The target is bacterial 6,7-dimethyl-8-ribityllumazine synthase.

Target sequence: MAVSNLIQPRSRVFAGKRTFTIVASQFNAPYVQGLVNHLTEELRRLAPHGAITLHQVPGAFEIPVVVRELAAKKKADAIIAMAVILKGRTNHAEHLGRSVTDALQRIAVDHGVPVINTVLCLDNETQARERCLQDKINRGTEAARAAVEIASVMSELRRK

Starting antibody Fv, with heavy (HC) and light (LC) chains each numbered sequentially: VH: QVQLVQSGAEVKKPGSSVKVSCKASGYTSTNLAANWVRQAPGQGLEYLGIIFPRRGYTNYNEKFKGRVTITADKSTSTAYMELSSLRSEDTAVYYCARLVSKPKSPILYEEVWGQGTMVTVSS VL: DVVMTQSPLSLPVTLGQPASISCRSSQSLDPGEINLGVYWFQQRPGQSPRRLIYQVSNRDSGVPDRFSGSGSGTDFTLKISRVEAEDVGVYYCMQESGSLRTFGQGTKLEIK

This is the structural model for those sequences.
């Protein structure tokens, strides 16, 4: 504790406008709409002066290339990728989810732009309702909190 | 079709409070934000504030410095606006307005307004 | 915080002629923003306001195509290509900032 007393962290409110950019799959649209609705509501609460932009893509596989283009432009303080993949009788959903996750992680590190991964691989529609539509464990709400938190961490790092 | 129905006109004395209700009917999400706006006779629109019913978060226009309270009852799909320490200049029509999700588009919203509630403050 | 300034405040127009209403915001708008756009409302005499245009240029359902919105940065415009008798009323621009809405002063459109 002595080091923290000598080097007191500086807490700074970000005075400028933050930009949160959503890349959302059109597949399984009702569940993705739920994610987007919960995300944007929570962002408006946590970052009321922040800008929210939206890009829609056909499916989860198209998300990484769009995220890469947006990350290269360096306009977003966080990019939020949103998709819902329902598992079938094969493991195709898990392979797609893993492939997208690996690509998003690489893009985030390569460009220095936070990417919040809300590309969900879910077992059934009961999970989808719980995670995307209902309030208790909504992944859209969690994505907003993560986006605001990481944007604050990055702002702090870049200040110093 | 979603409709917003507000409580009836009220006549109040200075120094009292008024509480206006706004009930959503039809299929709607009770978790969407509710905005409150007023309009004094012959004047423009003046924003009071917002509630996000899902978490109960509110934000108010600074002009109303602790005189306005916006609440919501999710079980009845009703939002409320209470204005205290009423003055004659608070005489106005009070409107509620909400965004309502469109069924076929994930991010398109209609905006629906209540019919307005006339509040008259006089001695 | 945000200030929305409309001009003109009074707009007499001959039936069938175009009308144009300007709105200047103290806060610049970036393209593609879904929450910080400029909105246009119509209030006919004795009625509640009705949203006409959302996010700068998109018409709401049931809004006639003679209404169009445009603009960028701090300058925004509502146009009516040919004014009809039912267009009489007051028009407001609005921008959301900090989850709060700020309306312009209103433009009263009347038929000469």
């Amino acid at each position: 504790m002595a080091v923290s007393n000598l080097i007191q962290p500086r807490s700074r409110v970000f005075a400028g406008k933050r930009t949160f950019t959503i890349v959302a799959s059109q597949f399984n649209a009702p569940y993705v709409q739920g994610l987007v609705n919960h995300l944007t509501e929570e962002l408006r609460r946590l970052a009321p002066h922040g800008a929210i932009t939206l890009h829609q893509v056909p499916g989860a596989f198209e998300i990484p290339v769009v995220v890469r283009e947006l990350a290269a432009k360096k306009k977003a303080d966080a990019i939020i990728a949103m998709a819902v993949i329902l598992k079938g009788r094969t493991n195709h959903a898990e392979h797609l989810g893993r492939s997208v996750t690996d690509a998003l992680q690489r893009i985030a590190v390569d460009h220095g732009v936070p990417v919040i991964n809300t590309v969900l691989c879910l077992d059934n529609e009961t999970q989808a309702r719980e995670r995307c539509l209902q309030d208790k464990i909504n992944r859209g709400t969690e994505a907003a909190r993560a986006a605001v938190e990481i944007a604050s961490v990055m702002s702090e790092l870049r200040r110093k | 079709q979603v409709q917003l129905v507000q409580s009836g006109a009220e006549v109040k004395k200075p120094g009292s409070s008024v509480k206006v209700s706004c009930k959503a009917s039809g299929y709607t999400s009770t978790n969407l934000a509710a905005n409150w706006v007023r309009q004094a006779p012959g004047q423009g629109l003046e924003y009071l504030g917002i509630i996000f019913p899902r978490r109960g978060y509110t934000n108010y226009n600074e002009k109303f410095k602790g005189r306005v309270t916006i609440t919501a009852d999710k079980s009845t799909s009703t939002a409320y606006m209470e204005l205290s320490s009423l003055r004659s200049e608070d005489t106005a029509v009070y409107y509620c307005a909400r965004l309502v999700s469109k069924p076929k588009s994930p991010i398109l919203y209609e905006e629906v307004w209540g019919q307005g509630t006339m509040v008259t403050v006089s001695s | 915080d945000v200030v929305m300034t409309q001009s003109p405040l009074s707009l007499p127009v001959t039936l069938g002629q175009p009308a144009s209403i300007s709105c200047r915001s103290s806060q610049s708008l970036d393209p593609g923003e879904i929450n910080l756009g400029v909105y246009w409302f119509q209030q006919r005499p004795g009625q509640s306001p009705r949203r006409l245009i959302y996010q700068v240029s998109n018409r709401d359902s049931g809004v006639p195509d003679r209404f169009s919105g445009s603009g960028s940065g701090t300058d925004f415009t509502l146009k009516i290509s040919r004014v009809e008798a039912e267009d009489v009323g007051v028009y407001y621009c609005m921008q959301e900032s900090g989850s709060l809405r700020t309306f312009g002063q209103g433009t009263k459109l009347e038929i000469k």

Every structure and outcome here reflects a computational prediction, not a laboratory measurement.

## Mutant 1

Problem: How does HC Y57F affect predicted binding?

Solution: It is essentially unaffected. Either ring at this CDR-H2 position rests against target R45, suggesting that the hydroxyl is dispensable. The starting design remains the current lead.

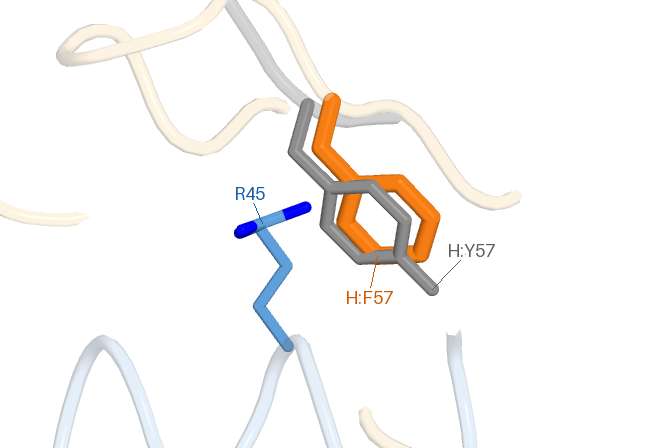
HC Y57F beside target R45, with the old side chain gray, the new one orange and target residues blue. Here and below, any dashes link polar atoms that lie close in one sampled model; the description keeps to bonds found in a majority of the models.

## Mutant 2

Problem: Do HC S101Y and LC G98R loosen the binder's modelled hold?

Solution: Yes, severely, and both are dropped. In the current lead, HC S101 in CDR-H3 grazes target Q33 and N37, while LC G98 in CDR-L3 shares a backbone hydrogen bond with target P48. The mutant cannot be placed reliably. Either larger side chain might crowd the interface, but their effects are not separated.

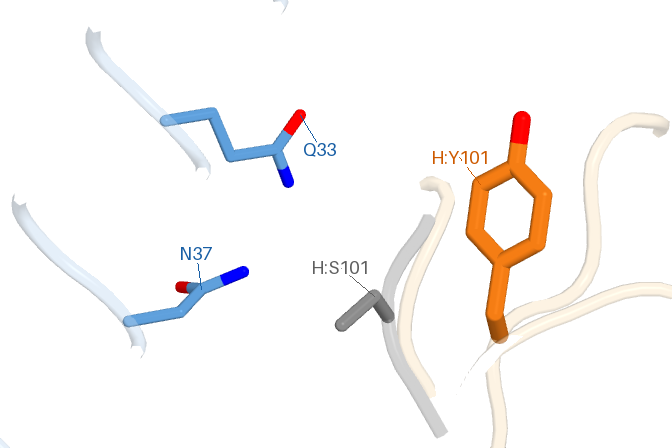
HC S101Y overlaid on the earlier design's pose, with target Q33 and N37.

## Mutant 3

Problem: If LC S99N is made, does predicted binding suffer?

Solution: No, it improves greatly. Serine at this CDR-L3 position hydrogen-bonds to the backbone of target R44. Asparagine keeps that bond and adds further hydrogen bonding and packing with R44, probably because its amide reaches farther. This becomes the current lead.

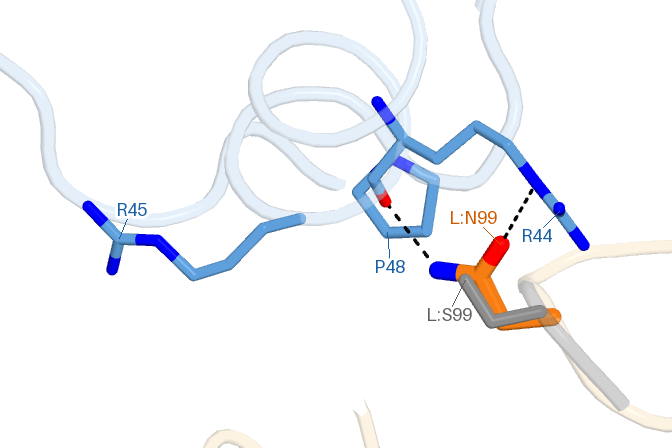
LC S99N with target R44, R45 and P48.

## Mutant 4

Problem: What do LC L36G and LC S97G do to computed affinity?

Solution: It stays about level, and neither is kept. LC L36 in CDR-L1 lies against target A51, and LC S97 in CDR-L3 brushes target H49. Neither glycine keeps a stable contact, so the original side chains appear to contribute little.

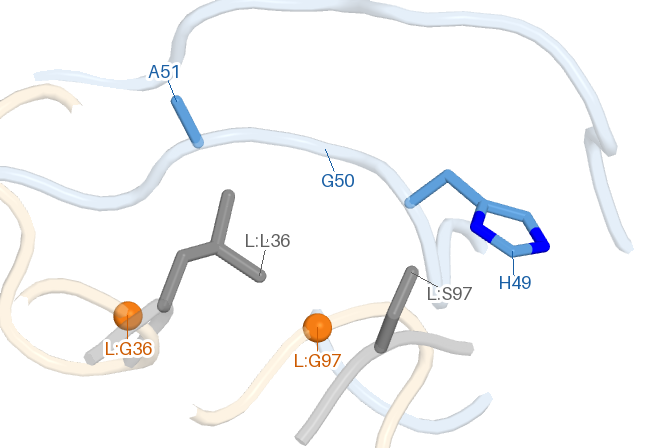
LC L36G and LC S97G with target H49, G50 and A51.

## Mutant 5

Problem: Do HC Y57E and LC N35H weaken the predicted grip?

Solution: Yes, drastically, so the current lead stands. HC Y57 packs against target R45, and LC N35 in CDR-L1 hydrogen-bonds to the target backbone at G50 and I52. No dependable binding position emerges for the mutant. Losing the aromatic ring, the compact amide or both could be responsible.

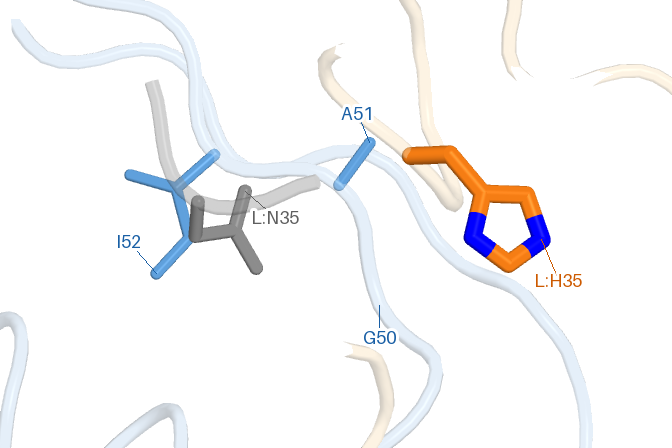
LC N35H overlaid on the earlier design's pose, with target G50, A51 and I52.

## Mutant 6

Problem: With HC P106I and LC E33V, is binding expected to suffer?

Solution: No, it improves, and both enter the current lead. HC P106 in CDR-H3 contacts target Q33, whereas isoleucine spreads across target A24, A29, V32, Q33 and Q56, a partly hydrophobic patch where helix meets strands. In CDR-L1, LC V33 gives up glutamate's salt bridge to target K17 but stays against A51. The broader packing plausibly explains the gain, though neither mutation is tested alone.

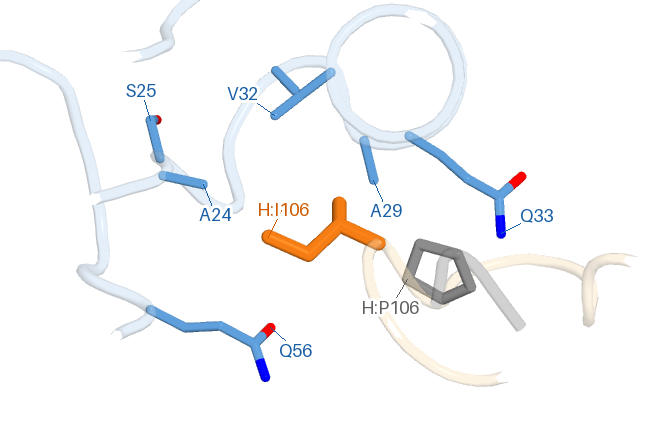
HC P106I with target A24, S25, A29, V32, Q33 and Q56.

## Mutant 7

Problem: How does HC I107F affect the computed favourability of binding?

Solution: It hardly changes, and isoleucine stays. At this CDR-H3 position, isoleucine meets target L54 and Q56, and phenylalanine also reaches A24, V32, Q33 and V36. However, HC I106 loses target A24 and HC S105 loses its hydrogen bond to target Q33, so gains and losses may cancel.

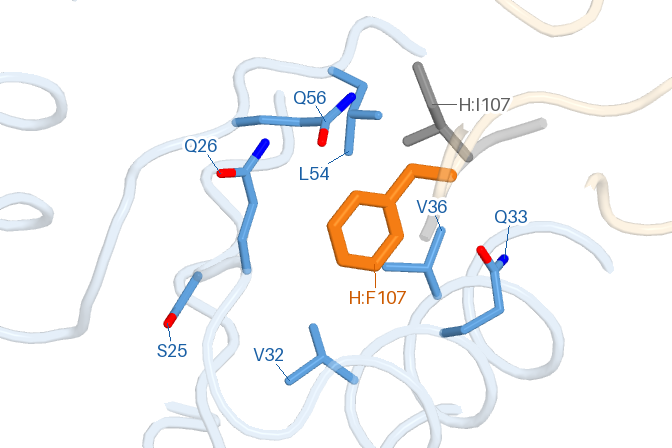
HC I107F with target residues including V32, Q33, V36, L54 and Q56.

## Mutant 8

Problem: Does HC F52E reduce the predicted hold on the target?

Solution: Yes, sharply, and it is discarded. HC F52 in CDR-H2 lies against E41 and R44 on the target helix. With glutamate, the model finds no convincing arrangement. The ring's packing surface is gone, and a negative charge near target E41 may add repulsion.

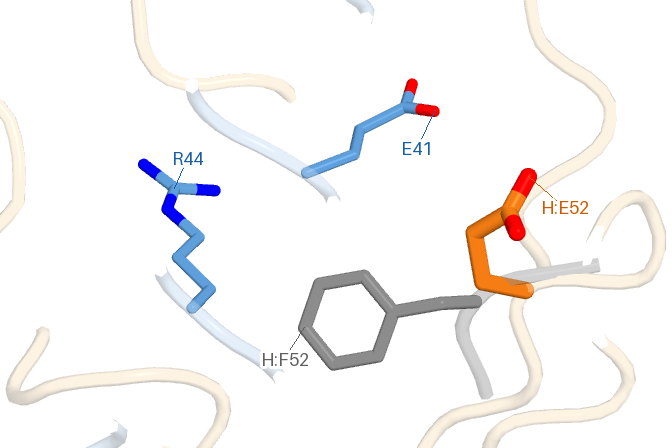
HC F52E with target E41 and R44.

## Mutant 9

Problem: If HC F52G is made instead, does modelled binding suffer?

Solution: Yes, heavily, so phenylalanine stays. Glycine has no side chain to lay against target E41 and R44, and the complex is again uncertain. Since neutral and acidic replacements both fare poorly, loss of the ring is the likelier shared cause.

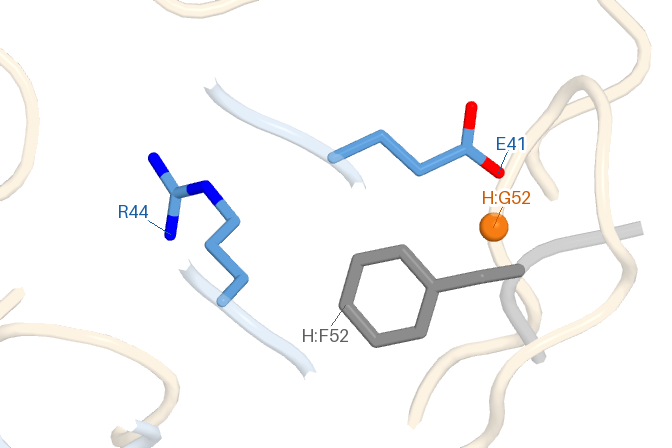
HC F52G with target E41 and R44.

## Mutant 10

Problem: What happens to predicted affinity with HC S105K?

Solution: It is much the same, and the current lead is unchanged. Serine's backbone in CDR-H3 hydrogen-bonds to target Q33, which lysine only skims. Among other shifts, the HC I106 backbone gains a hydrogen bond to target Q56, perhaps compensating.

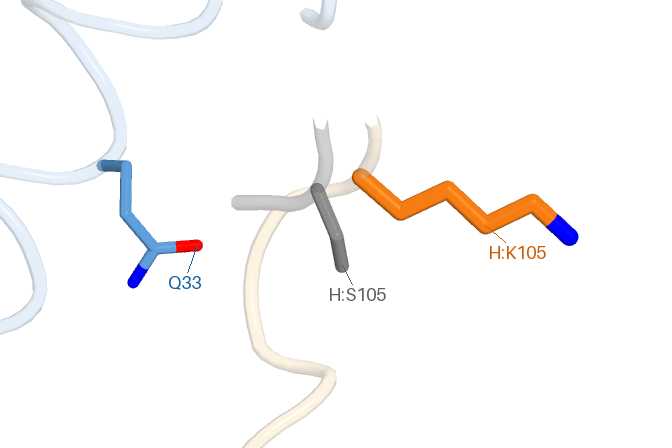
HC S105K with target Q33.

## Mutant 11

Problem: Does LC V33T loosen the computed hold?

Solution: No, the hold is about equal, and valine is retained. Both of these similarly shaped residues sit against target A51, so the contact seems to tolerate a hydroxyl without profiting from it.

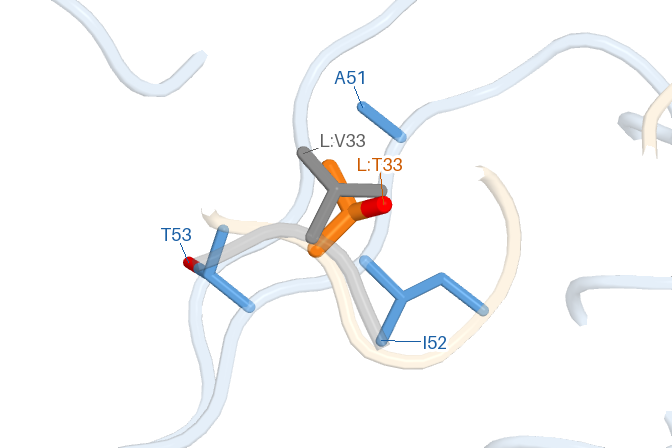
LC V33T with target A51, I52 and T53.

## Mutant 12

Problem: If HC R55S is introduced, does predicted binding suffer?

Solution: No, it improves, making this the current lead. Arginine in CDR-H2 puts a positive charge near target R145. Serine removes it and only lightly touches target R45, while HC F52 gains packing with R45 and HC Y109 a hydrogen bond to target N37. Relief of repulsion is a likely explanation.

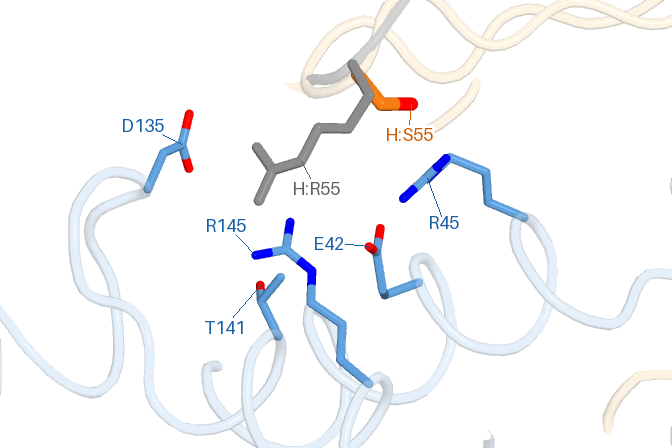
HC R55S with target E42, R45, D135, T141 and R145.

## Mutant 13

Problem: How do HC I106L and LC G32R affect modelled binding?

Solution: It barely moves, and neither is adopted. Leucine covers target A29, V32 and Q56 as isoleucine does, and adds Q26. LC position 32 in CDR-L1 only grazes target I52 and T53, before and after. Either aliphatic residue appears to suit HC position 106.

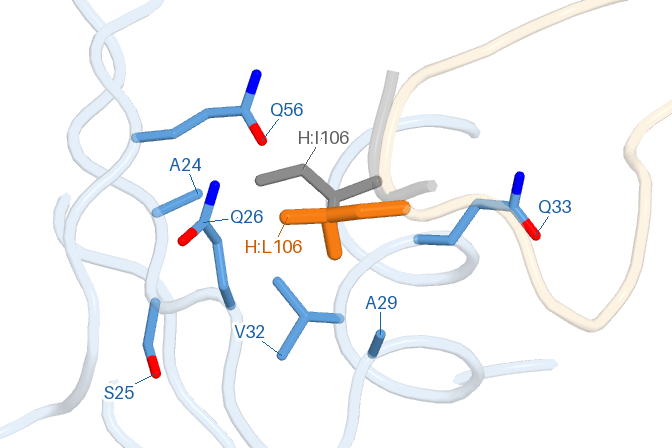
HC I106L with target residues including Q26, A29, V32 and Q56.

## Mutant 14

Problem: Do HC L32D and LC S97A weaken the expected grip?

Solution: Yes, greatly, and both are rejected. HC L32 in CDR-H1 has only glancing contact with target N37 and E41, as LC S97 does with target H49. Neither replacement engages the target consistently, but such small losses hardly explain the result. Elsewhere, HC F52 loses target R45, HC R54 loses target N37, and LC R101 approaches the like-charged target R44. Since LC position 97 tolerates glycine in mutant 4, aspartate near target E41 is the stronger suspect, though unproven.

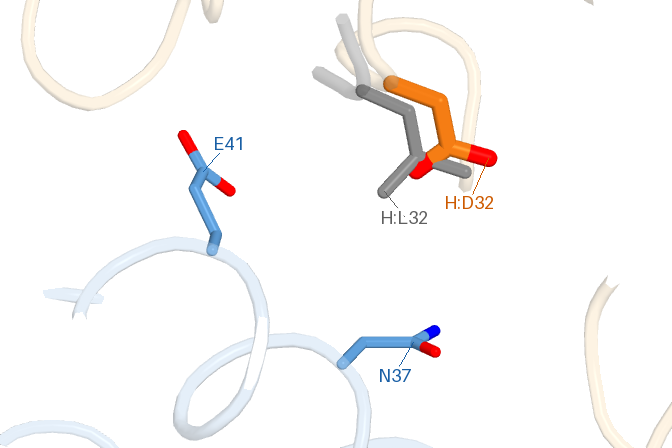
HC L32D with target N37 and E41.

## Mutant 15

Problem: If HC Y57H and LC N99S are made, does computed binding suffer?

Solution: Yes, by a wide margin, and neither is kept. Histidine, like tyrosine, leans on target R45, but serine retains only the bond to the backbone of target R44. This reverses mutant 3, which points to LC N99S as the main cause, although histidine may contribute.

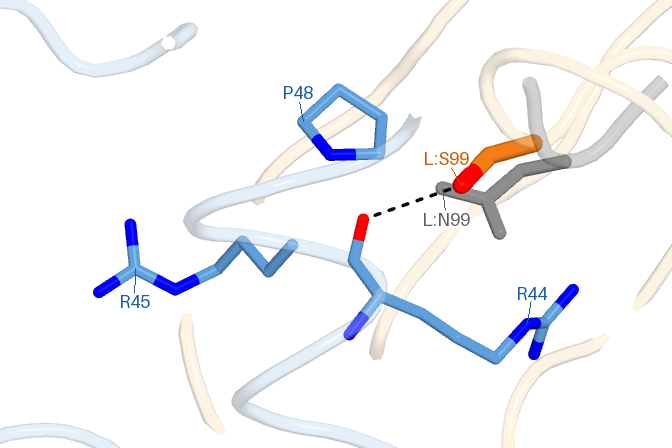
LC N99S with target R44, R45 and P48.

## What the predictions favour

The best design overall is mutant 12, carrying HC R55S, HC P106I, LC E33V and LC S99N. Its interface is modelled with confidence, and its predicted binding is far better than the starting design's.

Final sequence: VH: QVQLVQSGAEVKKPGSSVKVSCKASGYTSTNLAANWVRQAPGQGLEYLGIIFPRSGYTNYNEKFKGRVTITADKSTSTAYMELSSLRSEDTAVYYCARLVSKPKSIILYEEVWGQGTMVTVSS VL: DVVMTQSPLSLPVTLGQPASISCRSSQSLDPGVINLGVYWFQQRPGQSPRRLIYQVSNRDSGVPDRFSGSGSGTDFTLKISRVEAEDVGVYYCMQESGNLRTFGQGTKLEIK

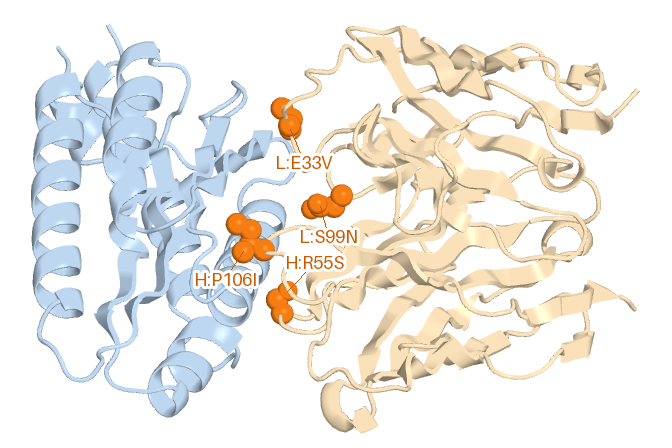
The whole final complex, with the target pale blue, the binder pale orange and side chains that differ from the start as orange spheres.

Around target E41, R44 and R45, the predictions favour phenylalanine at HC 52, asparagine at LC 99, and tyrosine or phenylalanine at HC 57. The patch at target A29, V32 and Q56 appears to suit isoleucine or leucine at HC 106, though that evidence comes from paired mutations. At HC 55, near target R145, small neutral serine is preferred to arginine.

The modelled interface also has salt bridges from HC R54 to target E41 and D135 and from LC E96 to target R44, while LC I34 and N35 hydrogen-bond to the backbone around target I52. None of these binder positions is tested alone.

The predictions argue against removing the HC F52 ring or shortening LC N99. Less certainly, they disfavour bulk at HC 101 or LC 98, acidic residues at HC 32 or HC 57, and histidine at LC 35. Extra contact alone, as with phenylalanine at HC 107, need not improve predicted binding.